Changes to an antibody Fv directed at a Paenibacillus protein

The target was the DNA-directed RNA polymerase subunit alpha C-terminal domain-containing protein from Paenibacillus.

Target sequence: MGSTFTATGTPLKYQFPMDEVYYKQSIYILASGSRRNPRSIARVLNALHDNGLRTIGDVLRTSLDDLLKLRNFGSTGQQILLELLENFGPGSNL

Starting Fv, numbered sequentially along each chain: VH: EVQLQQSGAELVRAGSSVKMSCKASGYTFTLYPINWVKQRPGQGLEWIGYINPRKGDTKYNEKFKGKTTLTVDKSSSTAYMQLRSLTSEDSAVYFCARLPVSNPSPPLDYWGQGTTLTVSS VL: DIQMTQTTSSLSASLGDRVTISCRASQDIRYRLNWYQQKPDGTVSLLIYYASKLQSGVPSRFSGSGSGTDYSLTISNLEQEDIATYFCQQYFLPLLTFGGGTKLEIK

This is the structural model for those sequences.
């Protein structure tokens, strides 16, 4: 139910909390664990990167409103990104 | 210092299976996906797939899905690749390689030394 | 799949030369291109990422350039230690694919 309770102007980090160590990781690792077509995932991640959102932290500091302002990134891309973030859960740190 | 140390050369019979290892040191293993790459003489480099040690999730080149299984052991910071139903086409050097945390693009910044696999009839 | 082509499989040059290695993608990859060096002993290291960014610790005589489908690695002032095979690799769309490699030899 996380995505249904996010105010559109609120940074995504409050809906998708994670350890700050992950904030420096490349957005391209978000492809892990998804069952979506890998080319669709790649297109979404490439669009984010082209808009200057290169790390997970960059993405988490945006909001749903800010995402809709990105070039070449629409509501389908937003939905895919939110699914990727939801599937990307914290793992054990060993 | 970051190191990826791979297991030694293997000589195995066609039809059998082999499991090779890639032991990581000098960094936090669970933060960096491990990629596997095949190099046959004269055929260059082929991406096999990756495993993210955090949850053990994988992505495979479709060519290798029925051939390959990638796993990790977090407690020993070791990634494994198992190849099954070996044929002479599987004779190659196999590399493991890491994706960096601080780089916003997915280059393979540290590579293991490679494991040579020879499949005999 | 995106095919990466290095049409020159082998290249000979003299010490001190400027050498350019070409890599062509089958479609626009918008700078999502890496260059790797494989030494004769088999060791592989990253030289260039995102088409033109130099990896830490790599000598400044290495540079990358290009856009769209056409990319190049340039080595200025060729040194003996630069004897190696050079591979380009794209990460724009799955699968991750490599060029066939260019083996560089010193005359």
């Amino acid at each position: 139910m996380g995505s249904t309770f996010t105010a559109t102007g609120t940074p995504l980090k409050y809906q998708f909390p994670m350890d700050e160590v992950y904030y420096k990781q490349s957005i391209y690792i978000l492809a892990s664990g998804s069952r979506r077509n890998p080319r669709s995932i790649a297109r979404v991640l490439n669009a984010l990167h082209d808009n200057g959102l290169r790390t997970i932290g960059d993405v988490l500091r945006t909001s749903l409103d800010d995402l809709l302002k990105l070039r070449n990134f629409g509501s389908t891309g937003q939905q895919i990104l939110l699914e990727l973030l939801e599937n990307f859960g914290p793992g054990s740190n060993l | 210092e970051v190191q990826l140390q791979q297991s030694g050369a293997e000589l195995v019979r066609a039809g059998s299976s082999v499991k090779m290892s890639c032991k990581a040191s000098g960094y936090t293993f669970t933060l960096y996906p491990i990629n596997w790459v095949k190099q046959r003489p004269g055929q260059g480099l082929e991406w096999i797939g990756y495993i993210n040690p955090r949850k053990g999730d994988t992505k495979y080149n479709e060519k290798f899905k029925g051939k390959t299984t990638l796993t990790v052991d977090k407690s020993s910071s070791t990634a494994y690749m198992q190849l099954r139903s070996l044929t002479s086409e599987d004779s190659a050097v196999y590399f493991c390689a890491r994706l960096p945390v601080s780089n916003p693009s997915p280059p393979l910044d540290y590579w293991g030394q490679g494991t040579t696999l020879t499949v005999s009839s | 799949d995106i095919q990466m082509t290095q049409t020159t499989s082998s290249l000979s040059a003299s010490l001190g030369d400027r050498v350019t290695i070409s890599c062509r993608a089958s479609q626009d990859i918008r700078y999502r291109l890496n260059w790797y060096q494989q030494k004769p002993d088999g060791t592989v290291s990253l030289l260039i990422y995102y088409a033109s960014k130099l990896q830490s610790g790599v000598p400044s005589r290495f540079s990358g350039s290009g856009s769209g489908t056409d990319y190049s690695l340039t080595i200025s002032n060729l040194e003996q230690e630069d004897i190696a095979t050079y591979f380009c690799q794209q990460y724009f769309l799955p699968l991750l694919t490599f060029g066939g490699g260019t083996k560089l030899e010193i005359k």

All structures and outcomes described here were predicted by a model, and none was measured.

1. Heavy-chain P107S ranked far better than the starting design and became the baseline. Neither proline nor serine at this CDR-H3 position kept a steady contact with the target. Elsewhere, light-chain R32 gained a hydrogen bond to target N46, while some contacts with target Q25, S32 and R39 disappeared. These shifts did not readily explain so large a gain; removing the proline ring may have let the loop settle more favorably.

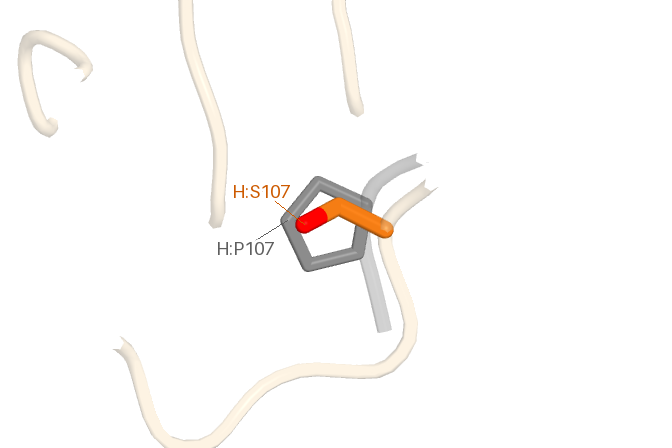
Heavy-chain P107S, with the old side chain in gray and the new in orange; target residues, blue in close-ups, were too distant to draw here. The close-ups each come from a single predicted structure, whose polar contacts are dashed; the text follows the consensus of the predictions, so the two can differ.

2. Heavy-chain P104I and P106R, made together, ranked far worse than the baseline. In CDR-H3, P104 had rested against target R54 and hydrogen-bonded through its backbone to target S26, while P106 had lain against target Y28. The model could not place the mutant reliably, so its contacts were unknown, and neither change could be singled out.

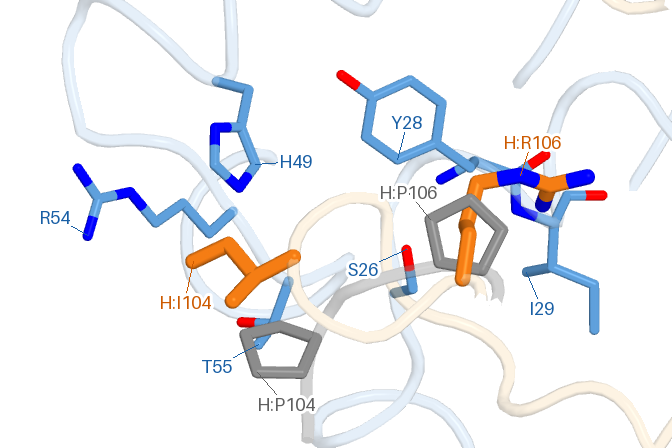
Heavy-chain P104I and P106R, overlaid on the baseline pose, near target S26, Y28, H49 and R54.

3. With heavy-chain K55Q, the modelled interface deteriorated. The CDR-H2 lysine had donated a hydrogen bond to the backbone of target N87, which glutamine only grazed. The shorter, neutral side chain probably served that carbonyl less well, and a regained bond from heavy-chain Y50 to the backbone of target S32 evidently did not compensate.

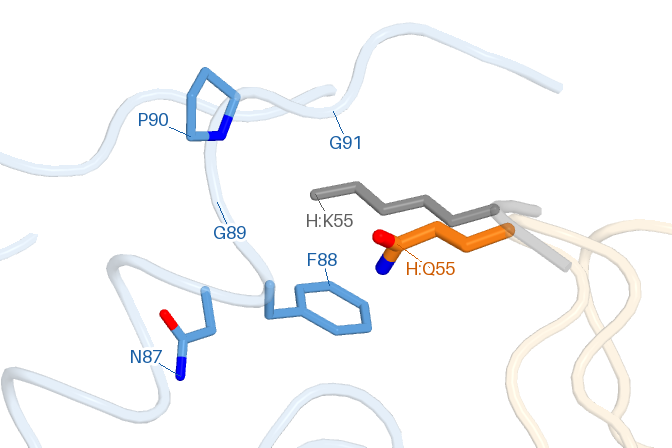
Heavy-chain K55Q beside the target stretch from N87 to G91.

4. Heavy-chain P104W made the design more likely to bind, by the model, and was carried forward. Tryptophan preserved the backbone hydrogen bond to target S26 and the packing against target R54, and it also reached target H49. Nearby, heavy-chain V101 regained contact with target Q25. In this setting, the broad indole ring may have helped by covering surface that proline could not reach.

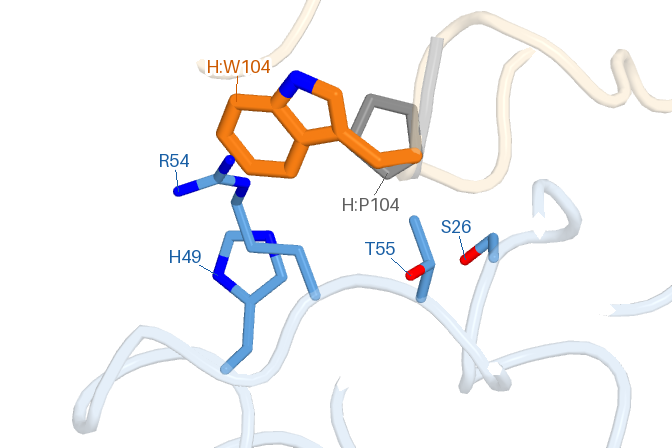
Heavy-chain P104W with target S26, H49, R54 and T55.

5. The heavy-chain N52S mutant ranked worse than the new baseline. Asparagine in CDR-H2 had formed a hydrogen bond with target S32, whereas serine made only marginal contact. Both side chains can form such bonds, so the likely problem was serine's shorter reach.

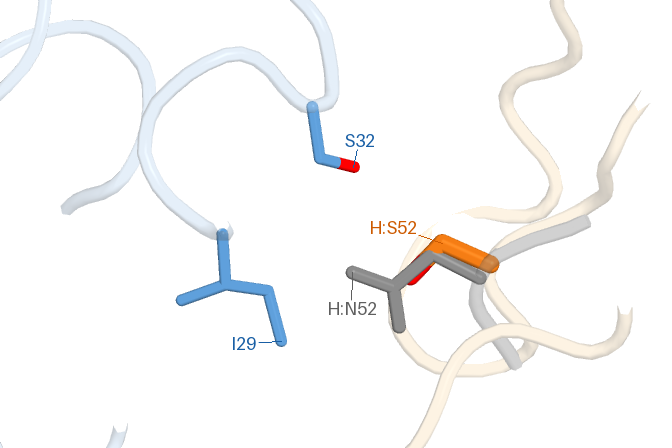
Heavy-chain N52S next to target I29 and S32.

6. Heavy-chain K55L left the design less likely to bind, by the model. In this baseline the lysine hydrogen-bonded to the backbones of target N87 and F88, and leucine, which has no polar group, made no lasting contact. Taken with the glutamine result, this suggested a need for a long, positively charged donor.

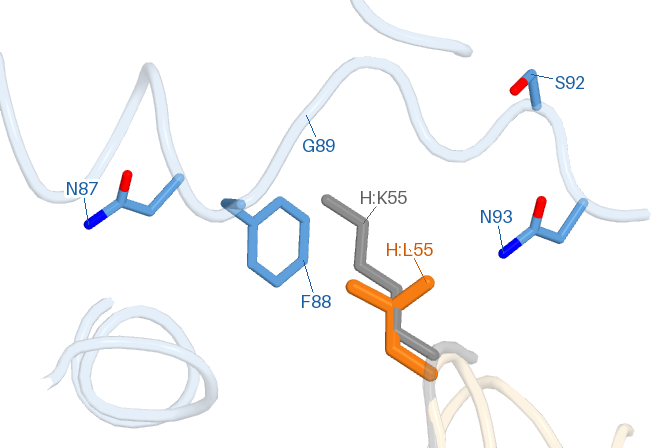
Heavy-chain K55L near target N87, F88 and G89.

7. Light-chain F92Q ranked worse. The backbone of this CDR-L3 residue still hydrogen-bonded to target N46, but the packing that phenylalanine had supplied there was gone. Light-chain R32 also lost its bond to target Y28, although heavy-chain N52 gained packing against target S32. A flat ring seemed to suit N46 better than a flexible amide did.

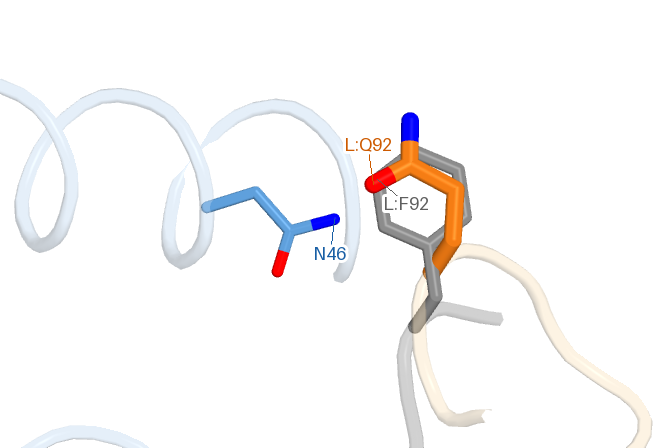
Light-chain F92Q alongside target N46.

8. With light-chain R32W, the design ranked far worse. The CDR-L1 arginine had made a salt bridge with target D50, hydrogen-bonded to target Y28 and N46, and lain against N46. No trustworthy pose emerged for the mutant. Tryptophan is rigid and uncharged, and it presumably could not reproduce this polar network.

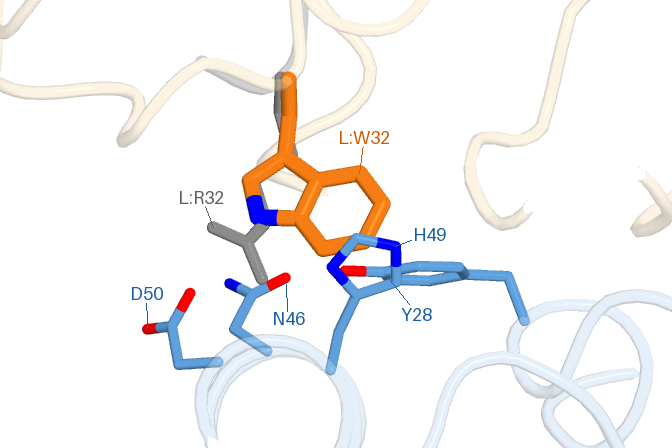
Light-chain R32W, superimposed on the baseline pose, with target Y28, N46, H49 and D50.

9. Heavy-chain R54M caused the modelled interface to deteriorate. The CDR-H2 arginine had packed against target Y22 and F88 and hydrogen-bonded to the backbones of F88 and G89. Methionine touched target Y22, G89 and P90 but could not donate those bonds. New contacts from heavy-chain Y50 and N103 did not rescue the mutant, which suggested that arginine's polar tip mattered here.

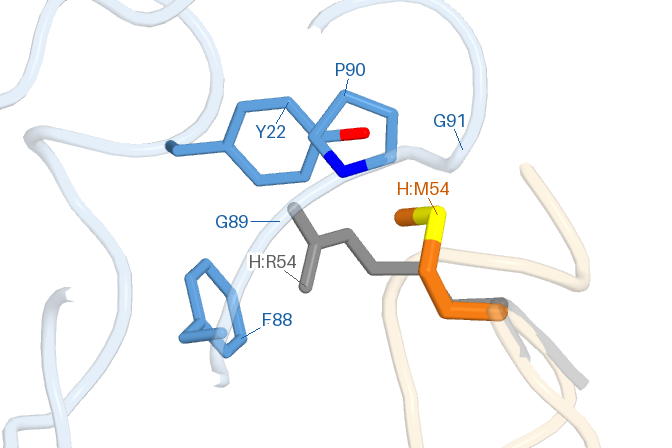
Heavy-chain R54M among target Y22, F88, G89 and P90.

10. The heavy-chain S105Y mutant ranked worse. Serine in CDR-H3 had only brushed target S26. Tyrosine packed against target H49, but heavy-chain W104 lost its own contact with that histidine, and heavy-chain Y50 lost its packing against target S32. The added bulk appeared to displace existing contacts instead of extending the interface.

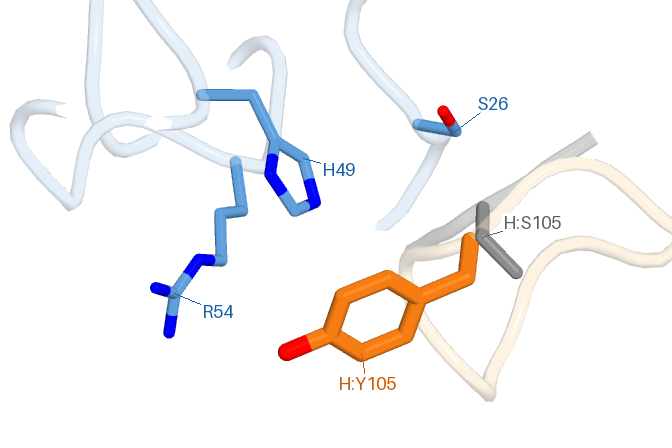
Heavy-chain S105Y with target S26, H49 and R54.

11. When light-chain P94I and L95I were combined, the modelled interface improved, and both changes entered the baseline. P94 in CDR-L3 had touched target P38 and R39, whereas I94 nestled against target Y28, A31, I41 and A42. Position 95 had no steady contact before or after. Heavy-chain K59 gained a bond to the backbone of target A31, while heavy-chain D57 lost its bond to target G33 and heavy-chain V101 its packing against target Q25. A branched aliphatic side chain plausibly suited the largely nonpolar patch, but the effects of the two changes were not separated.

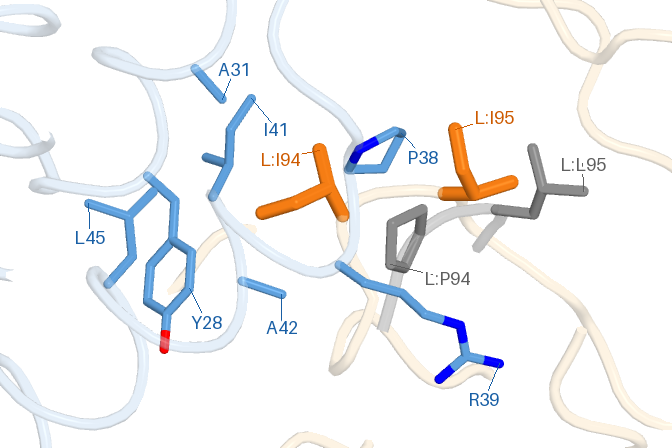
Light-chain P94I and L95I with target Y28, A31, P38, R39, I41 and A42.

12. Heavy-chain W104P, a return to the original residue, ranked about the same, and tryptophan stayed. Proline kept the contacts with target S26 and R54 but gave up H49, while heavy-chain D57 recovered its bond to the backbone of target G33. Tryptophan's earlier advantage therefore seemed to depend on the rest of the design.

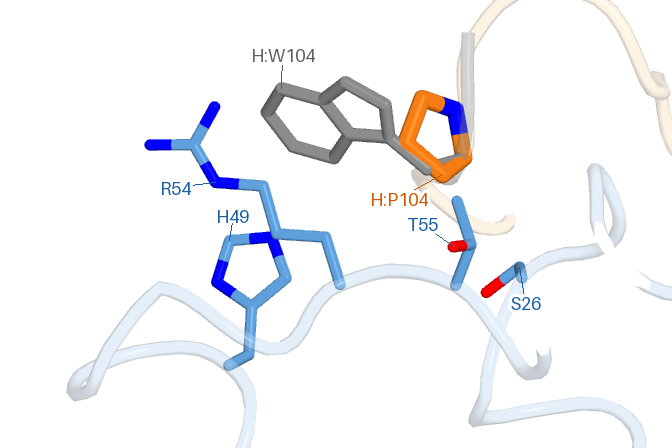
Heavy-chain W104P beside target S26, H49, R54 and T55.

13. Heavy-chain P100D ranked better and became the baseline. Neither residue at this CDR-H3 position engaged the target steadily. However, neighboring V101 gained a backbone-to-backbone hydrogen bond with target S26 and packing against target I29, and heavy-chain D57 bonded to the backbone of target G33 again. The benefit was probably indirect, arising from a loop less constrained by proline.

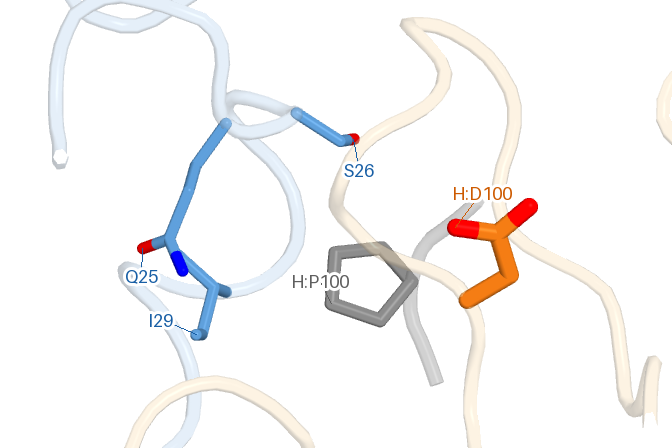
Heavy-chain P100D near target Q25, S26 and I29.

14. With heavy-chain K59S, the ranking was essentially unchanged, and the lysine was retained. This CDR-H2 residue had hydrogen-bonded to the backbones of target A31 and S34 and packed against target A31 and S32. Serine maintained none of this, so the contacts did not explain the tie. Fixing a flexible lysine in place may have cost about as much as its contacts returned.

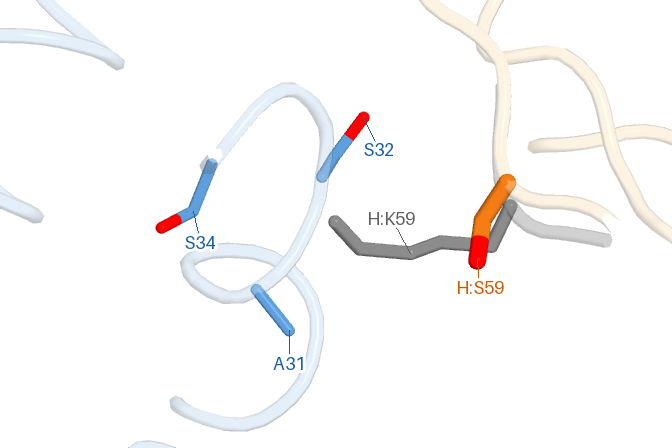
Heavy-chain K59S with target A31, S32 and S34.

15. Heavy-chain S102T together with light-chain R32F made the design far less likely to bind, by the model. Serine and threonine alike only skimmed target K24. Phenylalanine lay against target Y28 and H49, but arginine's salt bridge to target D50 and its hydrogen bonds to Y28, N46 and H49 vanished. Heavy-chain K55 and D57 and light-chain F92 also lost hydrogen bonds. Given the R32W result, removing the arginine was the likelier cause, although this mutant did not isolate it.

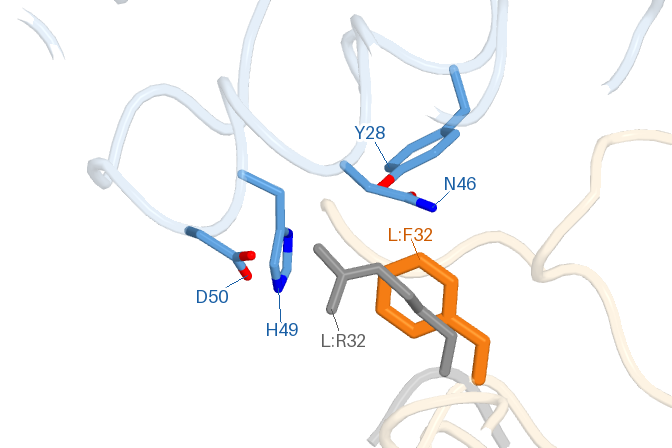
Light-chain R32F among target Y28, N46, H49 and D50.

16. Heavy-chain D57S ranked roughly level with the baseline and was not adopted. The CDR-H2 aspartate had packed against and hydrogen-bonded to target S32 and G33, while serine offered just a bond to the backbone of S32. A small polar residue apparently sufficed, with no need for a negative charge.

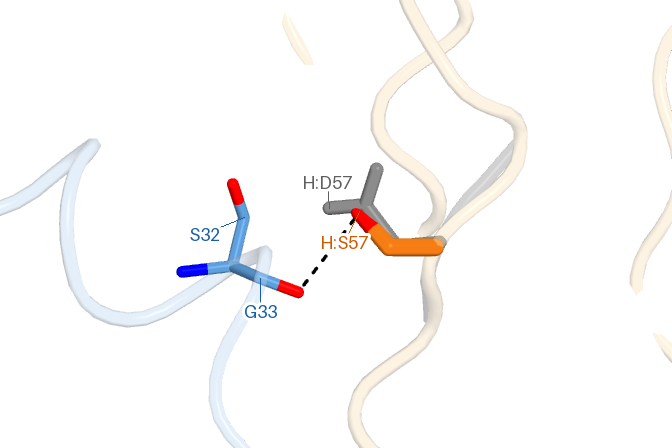
Heavy-chain D57S next to target S32 and G33.

17. When heavy-chain L31K was paired with light-chain Y50L, the modelled interface deteriorated. Lysine in CDR-H1 kept leucine's contact with target V21 and the backbone bond to target Q25, but lost target Y22. In CDR-L2, leucine touched target H49 as tyrosine had. Heavy-chain D57 also lost its bond to target G33. Poorer nonpolar cover of Y22 was one possible cause, but either change could have been responsible.

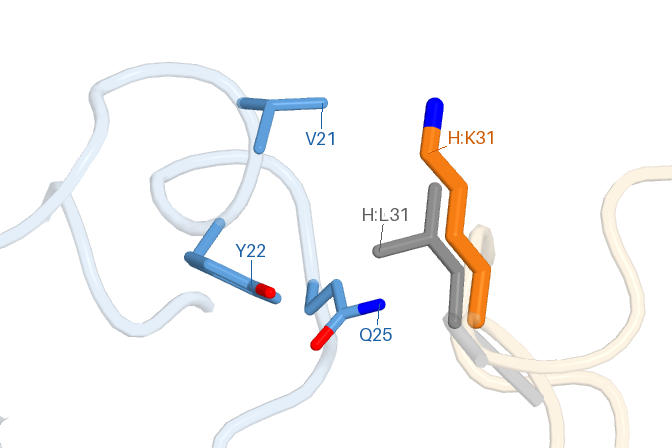
Heavy-chain L31K with target V21, Y22 and Q25.

18. Heavy-chain L31W left the design about as likely to bind, by the model, and leucine remained. Tryptophan reproduced the packing against target V21 and Y22 and the backbone bond to target Q25, while heavy-chain D57 lost its hydrogen bonds to target S32 and G33. The site seemed to accept a larger hydrophobic residue without rewarding it.

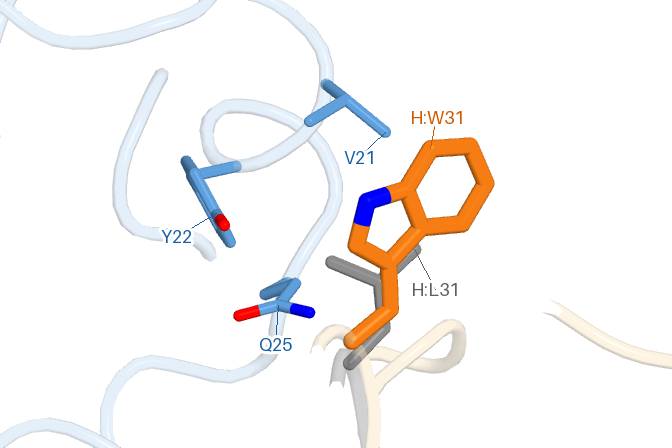
Heavy-chain L31W beside target V21, Y22 and Q25.

The best design overall was mutant 13, which carried heavy-chain P100D, P104W and P107S with light-chain P94I and L95I. It ranked far better than the start, and its interface was predicted with confidence.

Final sequence: VH: EVQLQQSGAELVRAGSSVKMSCKASGYTFTLYPINWVKQRPGQGLEWIGYINPRKGDTKYNEKFKGKTTLTVDKSSSTAYMQLRSLTSEDSAVYFCARLDVSNWSPSLDYWGQGTTLTVSS VL: DIQMTQTTSSLSASLGDRVTISCRASQDIRYRLNWYQQKPDGTVSLLIYYASKLQSGVPSRFSGSGSGTDYSLTISNLEQEDIATYFCQQYFLIILTFGGGTKLEIK

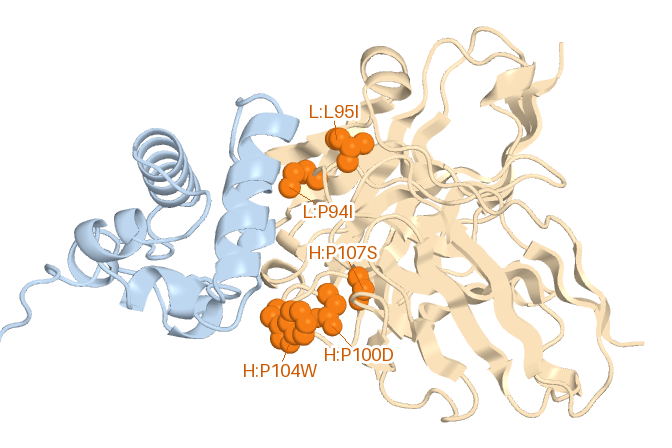
The whole final complex, with the target in pale blue, the binder in pale orange and the side chains that differ from the start as orange spheres.

Against this target, the predictions most clearly favored arginine at light-chain 32, where it paired with target D50 and hydrogen-bonded to target Y28, N46 and H49. They also favored long, positively charged donors at heavy-chain 54 and 55, facing the target backbone from N87 to G89, and asparagine over serine at heavy-chain 52, reaching target S32.

Around these polar anchors, the model preferred an aromatic ring at light-chain 92 against target N46. It also preferred the isoleucine pair at light-chain 94 and 95, which in the final design covered target Y28, A31, I41, A42 and P38. Either leucine or tryptophan served at heavy-chain 31, against target V21 and Y22. In heavy-chain CDR-H3, aspartate at 100 and serine at 107 were favored over proline despite making no steady contact, while 104 ultimately accepted tryptophan or proline. Heavy-chain 57 and 59 each tolerated serine.

The predictions argued against trading the polar anchors for hydrophobic or shorter side chains, and against a bulky tyrosine at heavy-chain 105. They also disfavored combining heavy-chain P104I with P106R, or heavy-chain L31K with light-chain Y50L.